Designing a minibinder against a DUF4399 domain-containing protein

Target, a DUF4399 domain-containing protein from Burkholderiales: MKMKSLILGALLAFTTHFAFAQSVDFVEPKEGATVSSPFKVIFAVKGMTVAPAGDMAQNTGHHHLLINAASIPEGNVIPFDETHIHFGKGQTETEVALPPGKYKLTLQFANGAHQSYGSKLSKSIEITVK

Starting binder, 65 residues: MTEEEAREKFTEEQFEGLKKMKEFYGEDFFEILLSGPTEEEIRKKYKRAFPKEDLEEIVEFVKLL

Here is the predicted structure of the unmutated complex.
């Protein structure tokens, strides 16, 4: 085995590691939580900068909270309706009021034009509201 | 509606507000605002689409049109 082959392998592993650095997640609530209404929702993104809507800088965006709705395919504009909550000022937390029941909550990160970053910057959890 | 058409239809204050709304909320929602919705229509359709403070800002802007 030649020295050059080991160096190339290490570089490939290094570049692959950086490809997994971006994520979005719920800080609160957690997967499977039972909550009372109203409840706090806290979001965080890694590998991206939170910026207000209208800011098209590379690797920036803002959060959207989807209620019983699927993540938005990459490049598609997030709808403006009752199941897609837009946090266009760069908010990272909110209070949500929902009737008792089971809900799928989805975080979707999108750029300043509200174009989704797709599933790589999306996270879904199931919760129960008592 | 074109920018020139908007300048002719709206006051300077209204027009500047429309430009900010387009920049902030994008083309699709801007077109909704241009359709002339009432405060009641905005609240009924979009009350959950925005945080409460953001919704109130939109409603206050709609009142100026």
């Amino acid at each position: 085995m030649k020295m050059k082959s080991l160096i190339l392998g290490a570089l490939l592993a290094f570049t692959t590691h950086f490809a997994f650095a971006q994520s979005v997640d719920f800080v609160e609530p957690k997967e499977g939580a039972t909550v009372s209404s109203p409840f706090k929702v806290i979001f965080a993104v890694k590998g991206m900068t939170v910026a207000p809507a209208g800011d098209m800088a590379q690797n920036t965006g803002h959060h959207h909270l989807l209620i019983n709705a699927a993540s938005i395919p990459e490049g598609n504009v997030i709808p403006f309706d009752e199941t897609h909550i837009h946090f266009g000022k760069g908010q990272t937390e909110t209070e949500v009021a929902l009737p008792p029941g089971k809900y799928k909550l989805t975080l979707q990160f999108a750029n300043g034009a509200h174009q989704s970053y797709g599933s790589k910057l999306s996270k879904s959890i199931e919760i129960t509201v008592k | 509606m074109t920018e020139e058409e908007a300048r002719e239809k709206f006051t300077e204050e209204q027009f500047e507000g429309l430009k900010k709304m387009k920049e902030f909320y994008g083309e699709d929602f801007f077109e909704i605002l241009l359709s002339g919705p009432t405060e009641e229509e905005i609240r009924k359709k979009y009350k959950r689409a925005f945080p409460k403070e953001d919704l109130e800002e939109i409603v206050e802007f709609v009142k100026l049109l």

The site on the target combines strand residues (Ile67, His84 to His86 and Glu93 to Val96) with loop residues, including Ala53, Gly54, Phe80 to Glu82, Phe87 to Lys89, Gln91, Leu98 and His114. The binder faces it with helices 2, 3 and 5 and the loop before helix 5. All structures and binding outcomes here come from computation, not measurement.

Each step makes substitutions in the working design, the best binder so far, and is judged against it. A variant is carried forward only if it ranks better.

1. What follows from F24N + E57D? Binder Phe24, in helix 2, rests against target Ala53, Gly88 and Lys89 and makes a backbone hydrogen bond to His114. Binder Glu57, in helix 5, forms a salt bridge with Lys89. Result: The pair is predicted to weaken binding, and the variant cannot be placed reliably. Asn gives up the ring and Asp has less reach, so either could loosen the hold around Lys89.

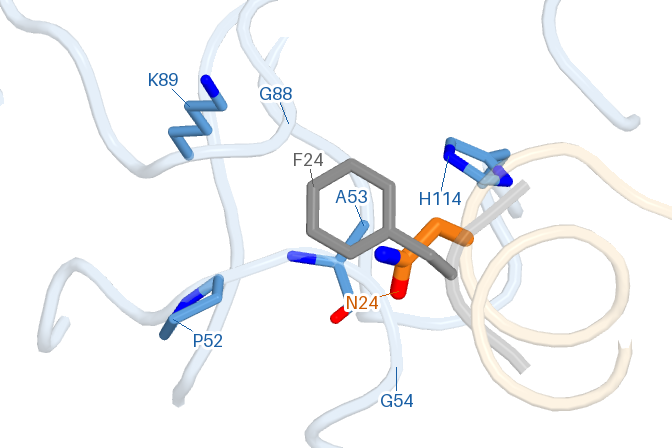
F24N beside target Ala53, Gly88, Lys89 and His114, with the old side chain gray, the new one orange and target residues blue. In every panel, a dashed line is a polar contact in that particular model; a bond that most other predictions lack is treated as absent in the text.

2. Binder Phe29, in helix 3, lies against target Phe80. How does F29K fare? Result: Computed binding goes down sharply, with no dependable bound structure. This single substitution probably fails to supply the nonpolar surface that Phe80 needs, putting a flexible, charged chain in place of a ring.

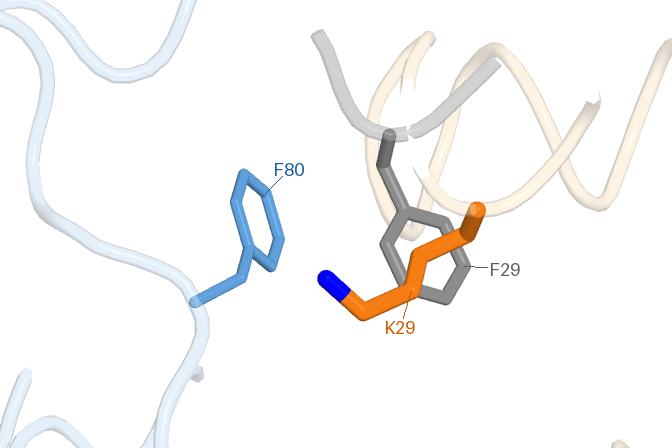
F29K beside target Phe80.

3. What does F24Y + R48T do? Binder Phe24 touches target Ala53, Gly88, Lys89 and His114. Arg48, in the binder loop, contacts target Glu82 and Ile85 and hydrogen-bonds to the Glu82 backbone. Result: A predicted gain makes this the working design. Tyr24 stays against Gly88 and Lys89, while binder Glu23 now meets Ala53, Gly54 and the His114 backbone bond. Thr48 keeps the bond to Glu82, though binder Ala49 and Phe50 lose contact with target His86. Preserving the ring at 24 may allow this resettling, but neither substitution is tested alone.

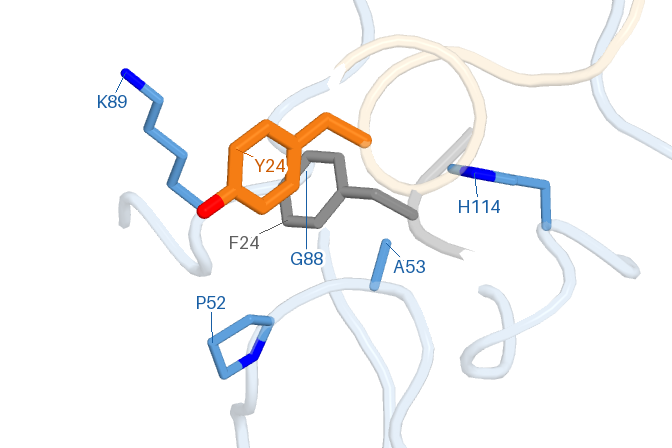
F24Y with target Ala53, Gly88, Lys89 and His114.

4. Binder Tyr25, in helix 2, touches target Phe80, and loop residue Ala49 touches Phe80 and Asp81. Is Y25F + A49N expected to help or hurt? Result: It is expected to hurt badly, and the binder's position becomes uncertain. Asn may crowd a space suited to Ala, or the Tyr hydroxyl may matter.

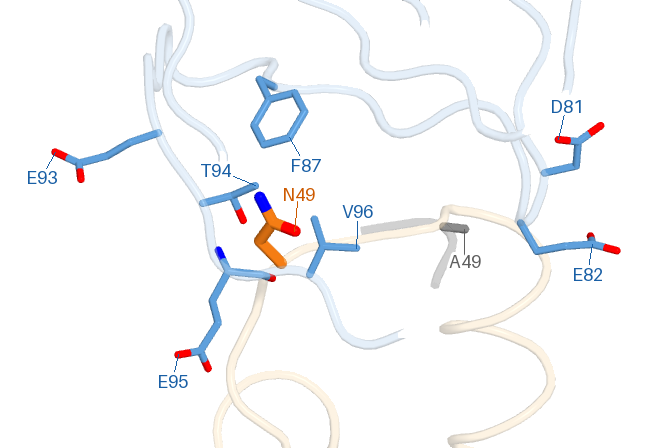
A49N overlaid on the earlier pose, near target Asp81, Glu82 and Phe87.

5. How does Y24R + K52E rank? Binder Tyr24 lies on target Gly88 and Lys89, and Lys52, in helix 5, makes a salt bridge with target Glu95. Result: It ranks far worse and yields no trustworthy complex. Both substitutions bring like charges together, Arg near Lys89 and Glu near Glu95, so repulsion at either spot is plausible.

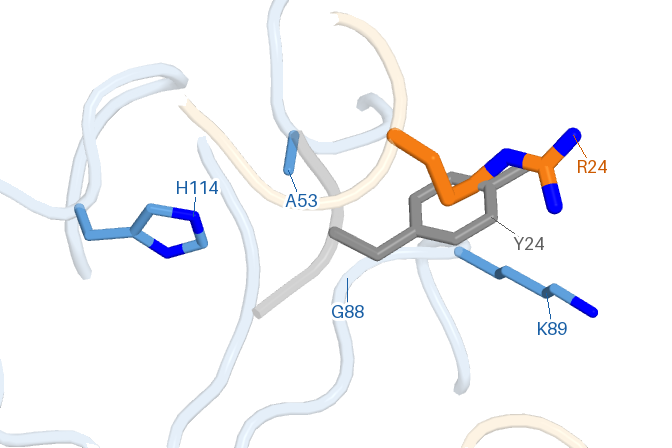
Y24R among target Ala53, Gly88, Lys89 and His114.

6. Binder Ile32, in helix 3, sits against target Phe80, while Glu53, in helix 5, only grazes target Thr94 and Glu95. What comes of I32T + E53P? Result: The predicted loss is large, and no clear binding mode emerges. Thr offers Phe80 less nonpolar surface, and Pro could distort the backbone near the start of helix 5.

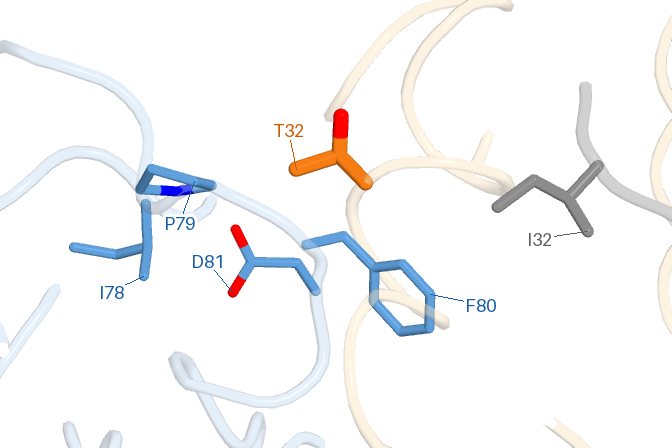
I32T overlaid on the earlier pose, beside target Ile78 to Asp81.

7. What is the effect of K22R + A49S? Binder Lys22, in helix 2, brushes target His114, and Ala49 contacts target Phe80 and Asp81. Result: Computed binding falls steeply, leaving the docking in doubt. Both changes are chemically mild, and the contacts do not explain so large a drop. Position 49 may be particular about Ala, though Arg22 cannot be cleared.

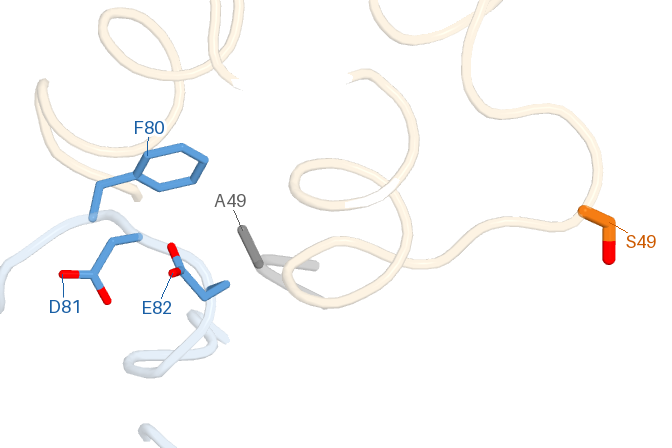
A49S overlaid on the earlier pose, with target Phe80, Asp81 and Glu82.

8. Binder Tyr24 meets target Gly88 and Lys89, and Glu57 pairs with the charge on Lys89. How does Y24H + E57H compare? Result: This variant ranks much worse, without a reliable placement. His has a smaller, more polar ring than Tyr and lacks the negative charge of Glu, so both contacts with Lys89 may suffer.

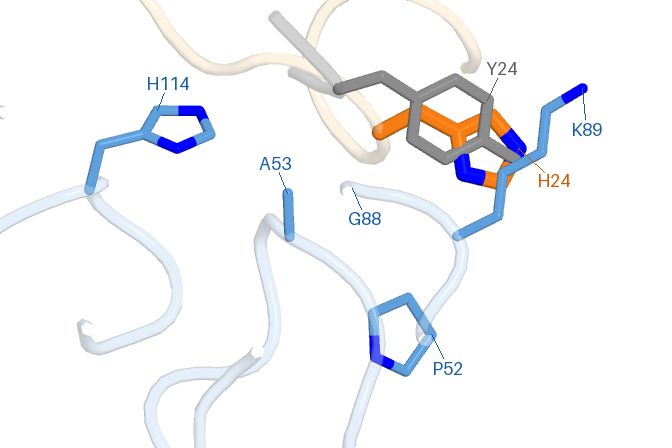
Y24H next to target Ala53, Gly88, Lys89 and His114.

9. What happens with E23R + K52R? Binder Glu23, in helix 2, lies against target Ala53 and Gly54 and has a backbone hydrogen bond to His114. Lys52 forms its salt bridge with target Glu95. Result: The pair is predicted to strengthen binding, and both substitutions join the working design. Arg23 keeps the contacts Glu had. Arg52 lies along Glu95 and reaches Val96, although no salt bridge appears in this model. Its broader end may cover the strand better, but the credit cannot be divided.

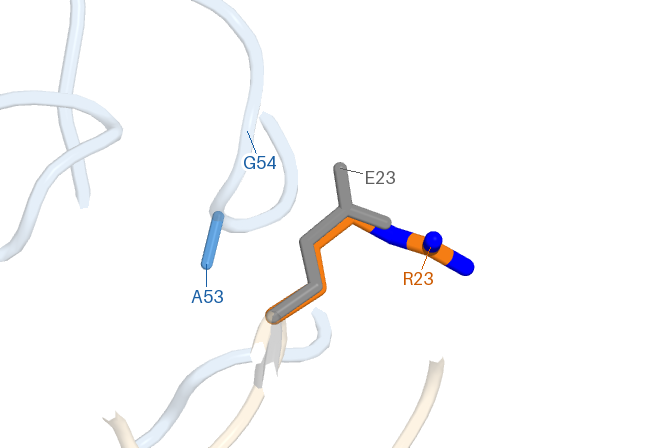
E23R beside target Ala53 and Gly54.

10. In the working design, binder Thr48 makes only slight contact with target Glu82 and Ile85. What does T48R, a return to the starting residue, do? Result: Computed binding goes up, and Arg48 is kept. It now lies against target Ile67, Glu82 and Leu98, and both it and binder Lys47 make backbone hydrogen bonds to Glu82. The long chain probably reaches nonpolar surface that Thr cannot, with a charge suited to the acidic neighbor. This hints that the predicted gain in step 3 came from Tyr24.

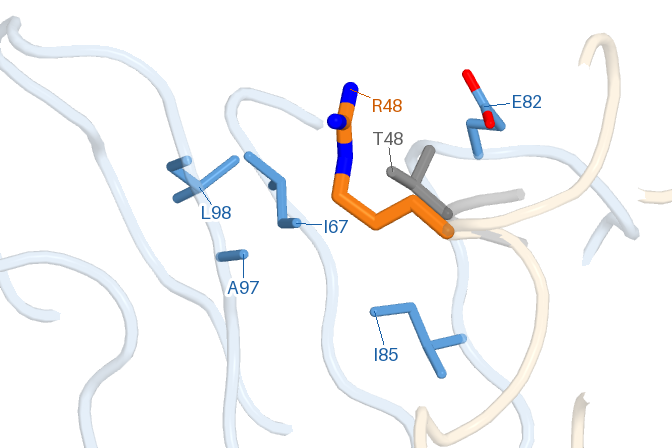
T48R with target Ile67, Glu82, Ile85 and Leu98.

11. Binder Arg48 contacts target Ile67, Glu82 and Leu98, and Glu53 now hydrogen-bonds to target Thr94. Where does R48Y + E53L rank? Result: It ranks far worse, and its bound arrangement is unresolved. A rigid ring may not follow the path Arg takes, and a Leu side chain cannot form a hydrogen bond.

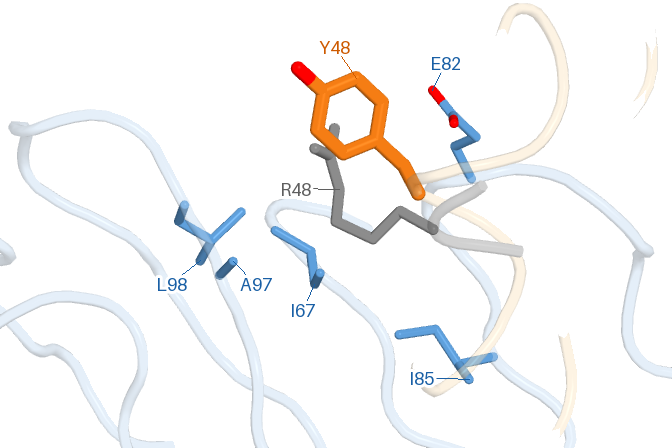
R48Y overlaid on the earlier pose, among target Ile67, Glu82, Ile85 and Leu98.

12. What should be expected of K22D + E53R? Binder Lys22 hardly reaches target His114, while Glu53 bonds to target Thr94. Result: These charge reversals are expected to hurt considerably, and the model finds no convincing fit. Arg may not reproduce the bond to Thr94, and Asp is generally a poor helix former.

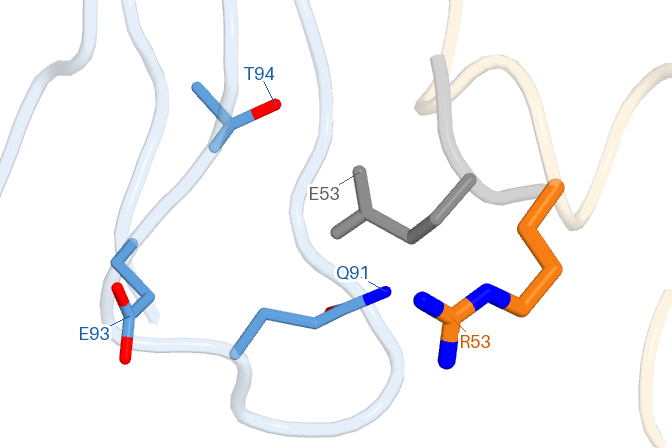
E53R near target Gln91, Glu93 and Thr94.

13. Pro51, in the binder loop, nestles against target Ile85, His86 and Phe87. What does P51G change? Result: This substitution alone brings a large predicted loss and an uncertain complex. Gly removes the ring that meets these residues and frees the backbone, so both packing and loop shape probably suffer.

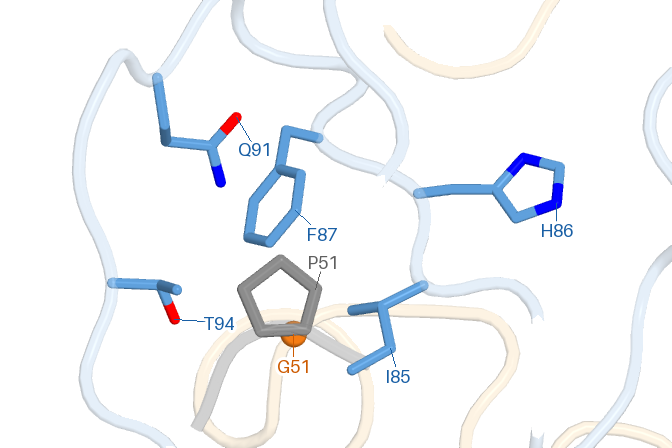
P51G with target Ile85, His86 and Phe87.

14. Binder Ile32 contacts target Phe80. How does I32E affect the design? Result: It is predicted to weaken binding greatly. Glu32 has no lasting contact with the target. Binder Arg23 loses target Ala53 and His114, Tyr24 trades Gly88 for target Pro52, and Ala49 gains a backbone hydrogen bond with His86. A charge beside Phe80 seems to disrupt nonpolar packing and shift the wider interface.

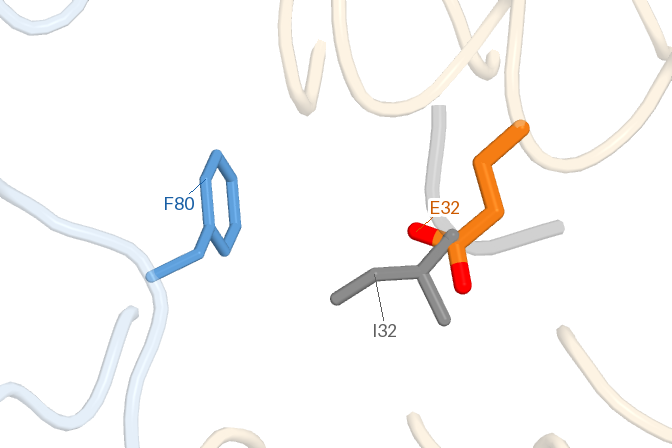
I32E next to target Phe80.

15. What follows from A49V + R52V? Binder Ala49 touches target Phe80, Asp81 and Glu82, and Arg52 by now has a salt bridge with target Glu95. Result: Computed binding drops a long way. Val52 touches Glu95 but cannot pair with its charge. Val49 keeps Phe80 and Asp81 and gains a backbone bond with His86, while binder Lys47 and Arg48 lose theirs to Glu82. Binder Asp28 gains contact with Phe80 as Tyr25 loses it. A displaced loop, the missing salt bridge or both may be responsible.

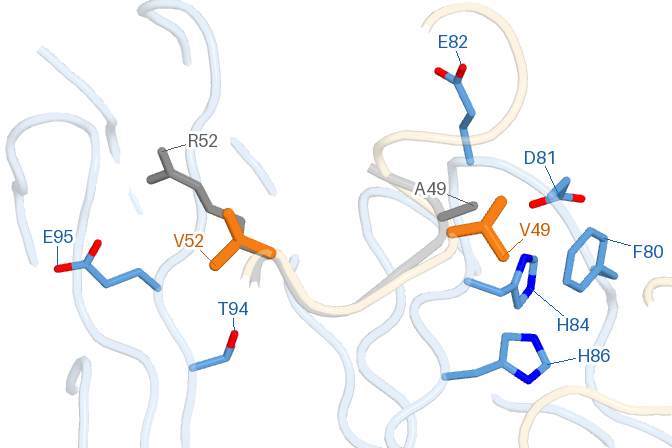
A49V + R52V with target Phe80, Asp81, Glu82, His86 and Glu95.

16. Binder Arg23 lies on target Ala53 and Gly54 and bonds through the backbone to His114, and Ile32 touches target Phe80. How does R23W + I32L do? Result: The variant ranks much worse. Trp23 retains the backbone bond but leaves Ala53 and Gly54, and Leu32 scarcely reaches Phe80. Shape appears to matter as well as nonpolar character, though the two effects are not separated.

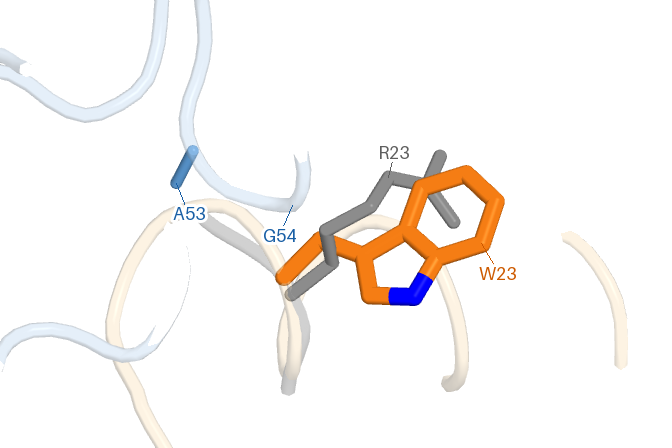
R23W near target Ala53 and Gly54.

17. What is the outcome of F50Q + P51L? In the binder loop, Phe50 rests on target Phe80, and Pro51 on target Ile85, His86 and Phe87. Result: The predicted loss is severe, with no credible docking. Gln takes an aromatic partner from Phe80, and Leu, like Gly, lacks the backbone constraint of Pro. Either could explain it.

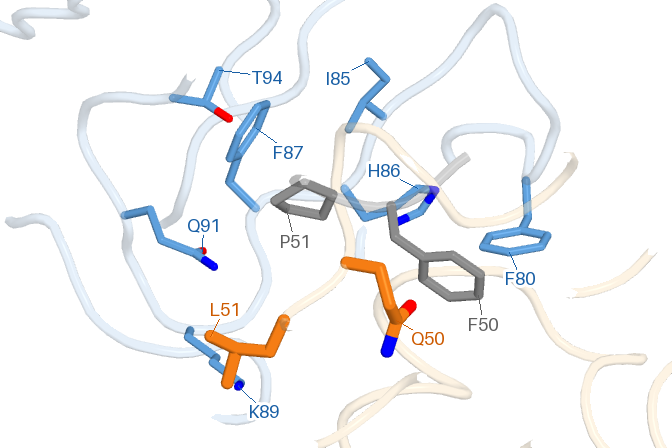
F50Q + P51L overlaid on the earlier pose, with target Phe80, Ile85, His86 and Phe87.

The best design overall comes from step 10 and differs from the start by E23R + F24Y + K52R. It ranks far better than the starting binder, and its interface is predicted with confidence.

Final binder: MTEEEAREKFTEEQFEGLKKMKRYYGEDFFEILLSGPTEEEIRKKYKRAFPREDLEEIVEFVKLL

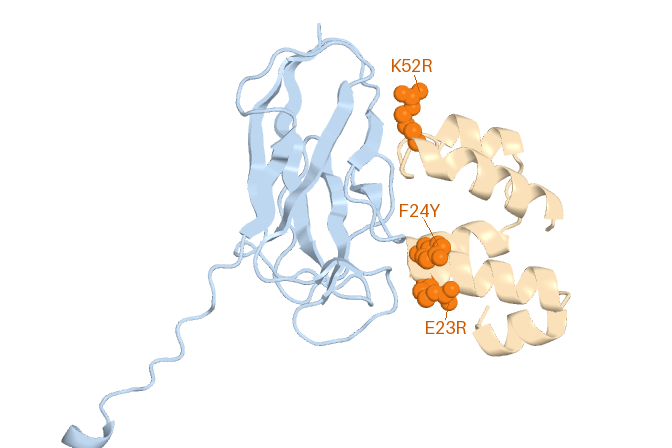
The whole final complex, with the target pale blue, the binder pale orange and side chains that differ from the start as orange spheres.

The predictions favor a binder that surrounds target Phe80 with aromatic and nonpolar side chains: Tyr25, Phe29, Ile32, Tyr46, Ala49 and Phe50. In the binder loop, they favor Pro51 against target Ile85 to Phe87 and the long Arg48 across target Ile67, Glu82 and Leu98. The clearest things to avoid, each tested alone, are Lys at 29, Glu at 32, Gly at 51 and Thr at 48.

Around this core, the favored design sets binder Tyr24 against target Gly88 and Lys89, with Arg23 on Ala53 and Gly54. Its helix 5 complements the target's polar groups: Arg52 pairs with Glu95, Glu53 bonds to Thr94, and Asp54 and Glu57 pair with Lys89. Paired substitutions give less certain warnings against losing the six-membered ring at 24, enlarging Ala49, swapping Ile32 even for Leu, removing the positive charge at 52, or replacing Glu53 or Glu57.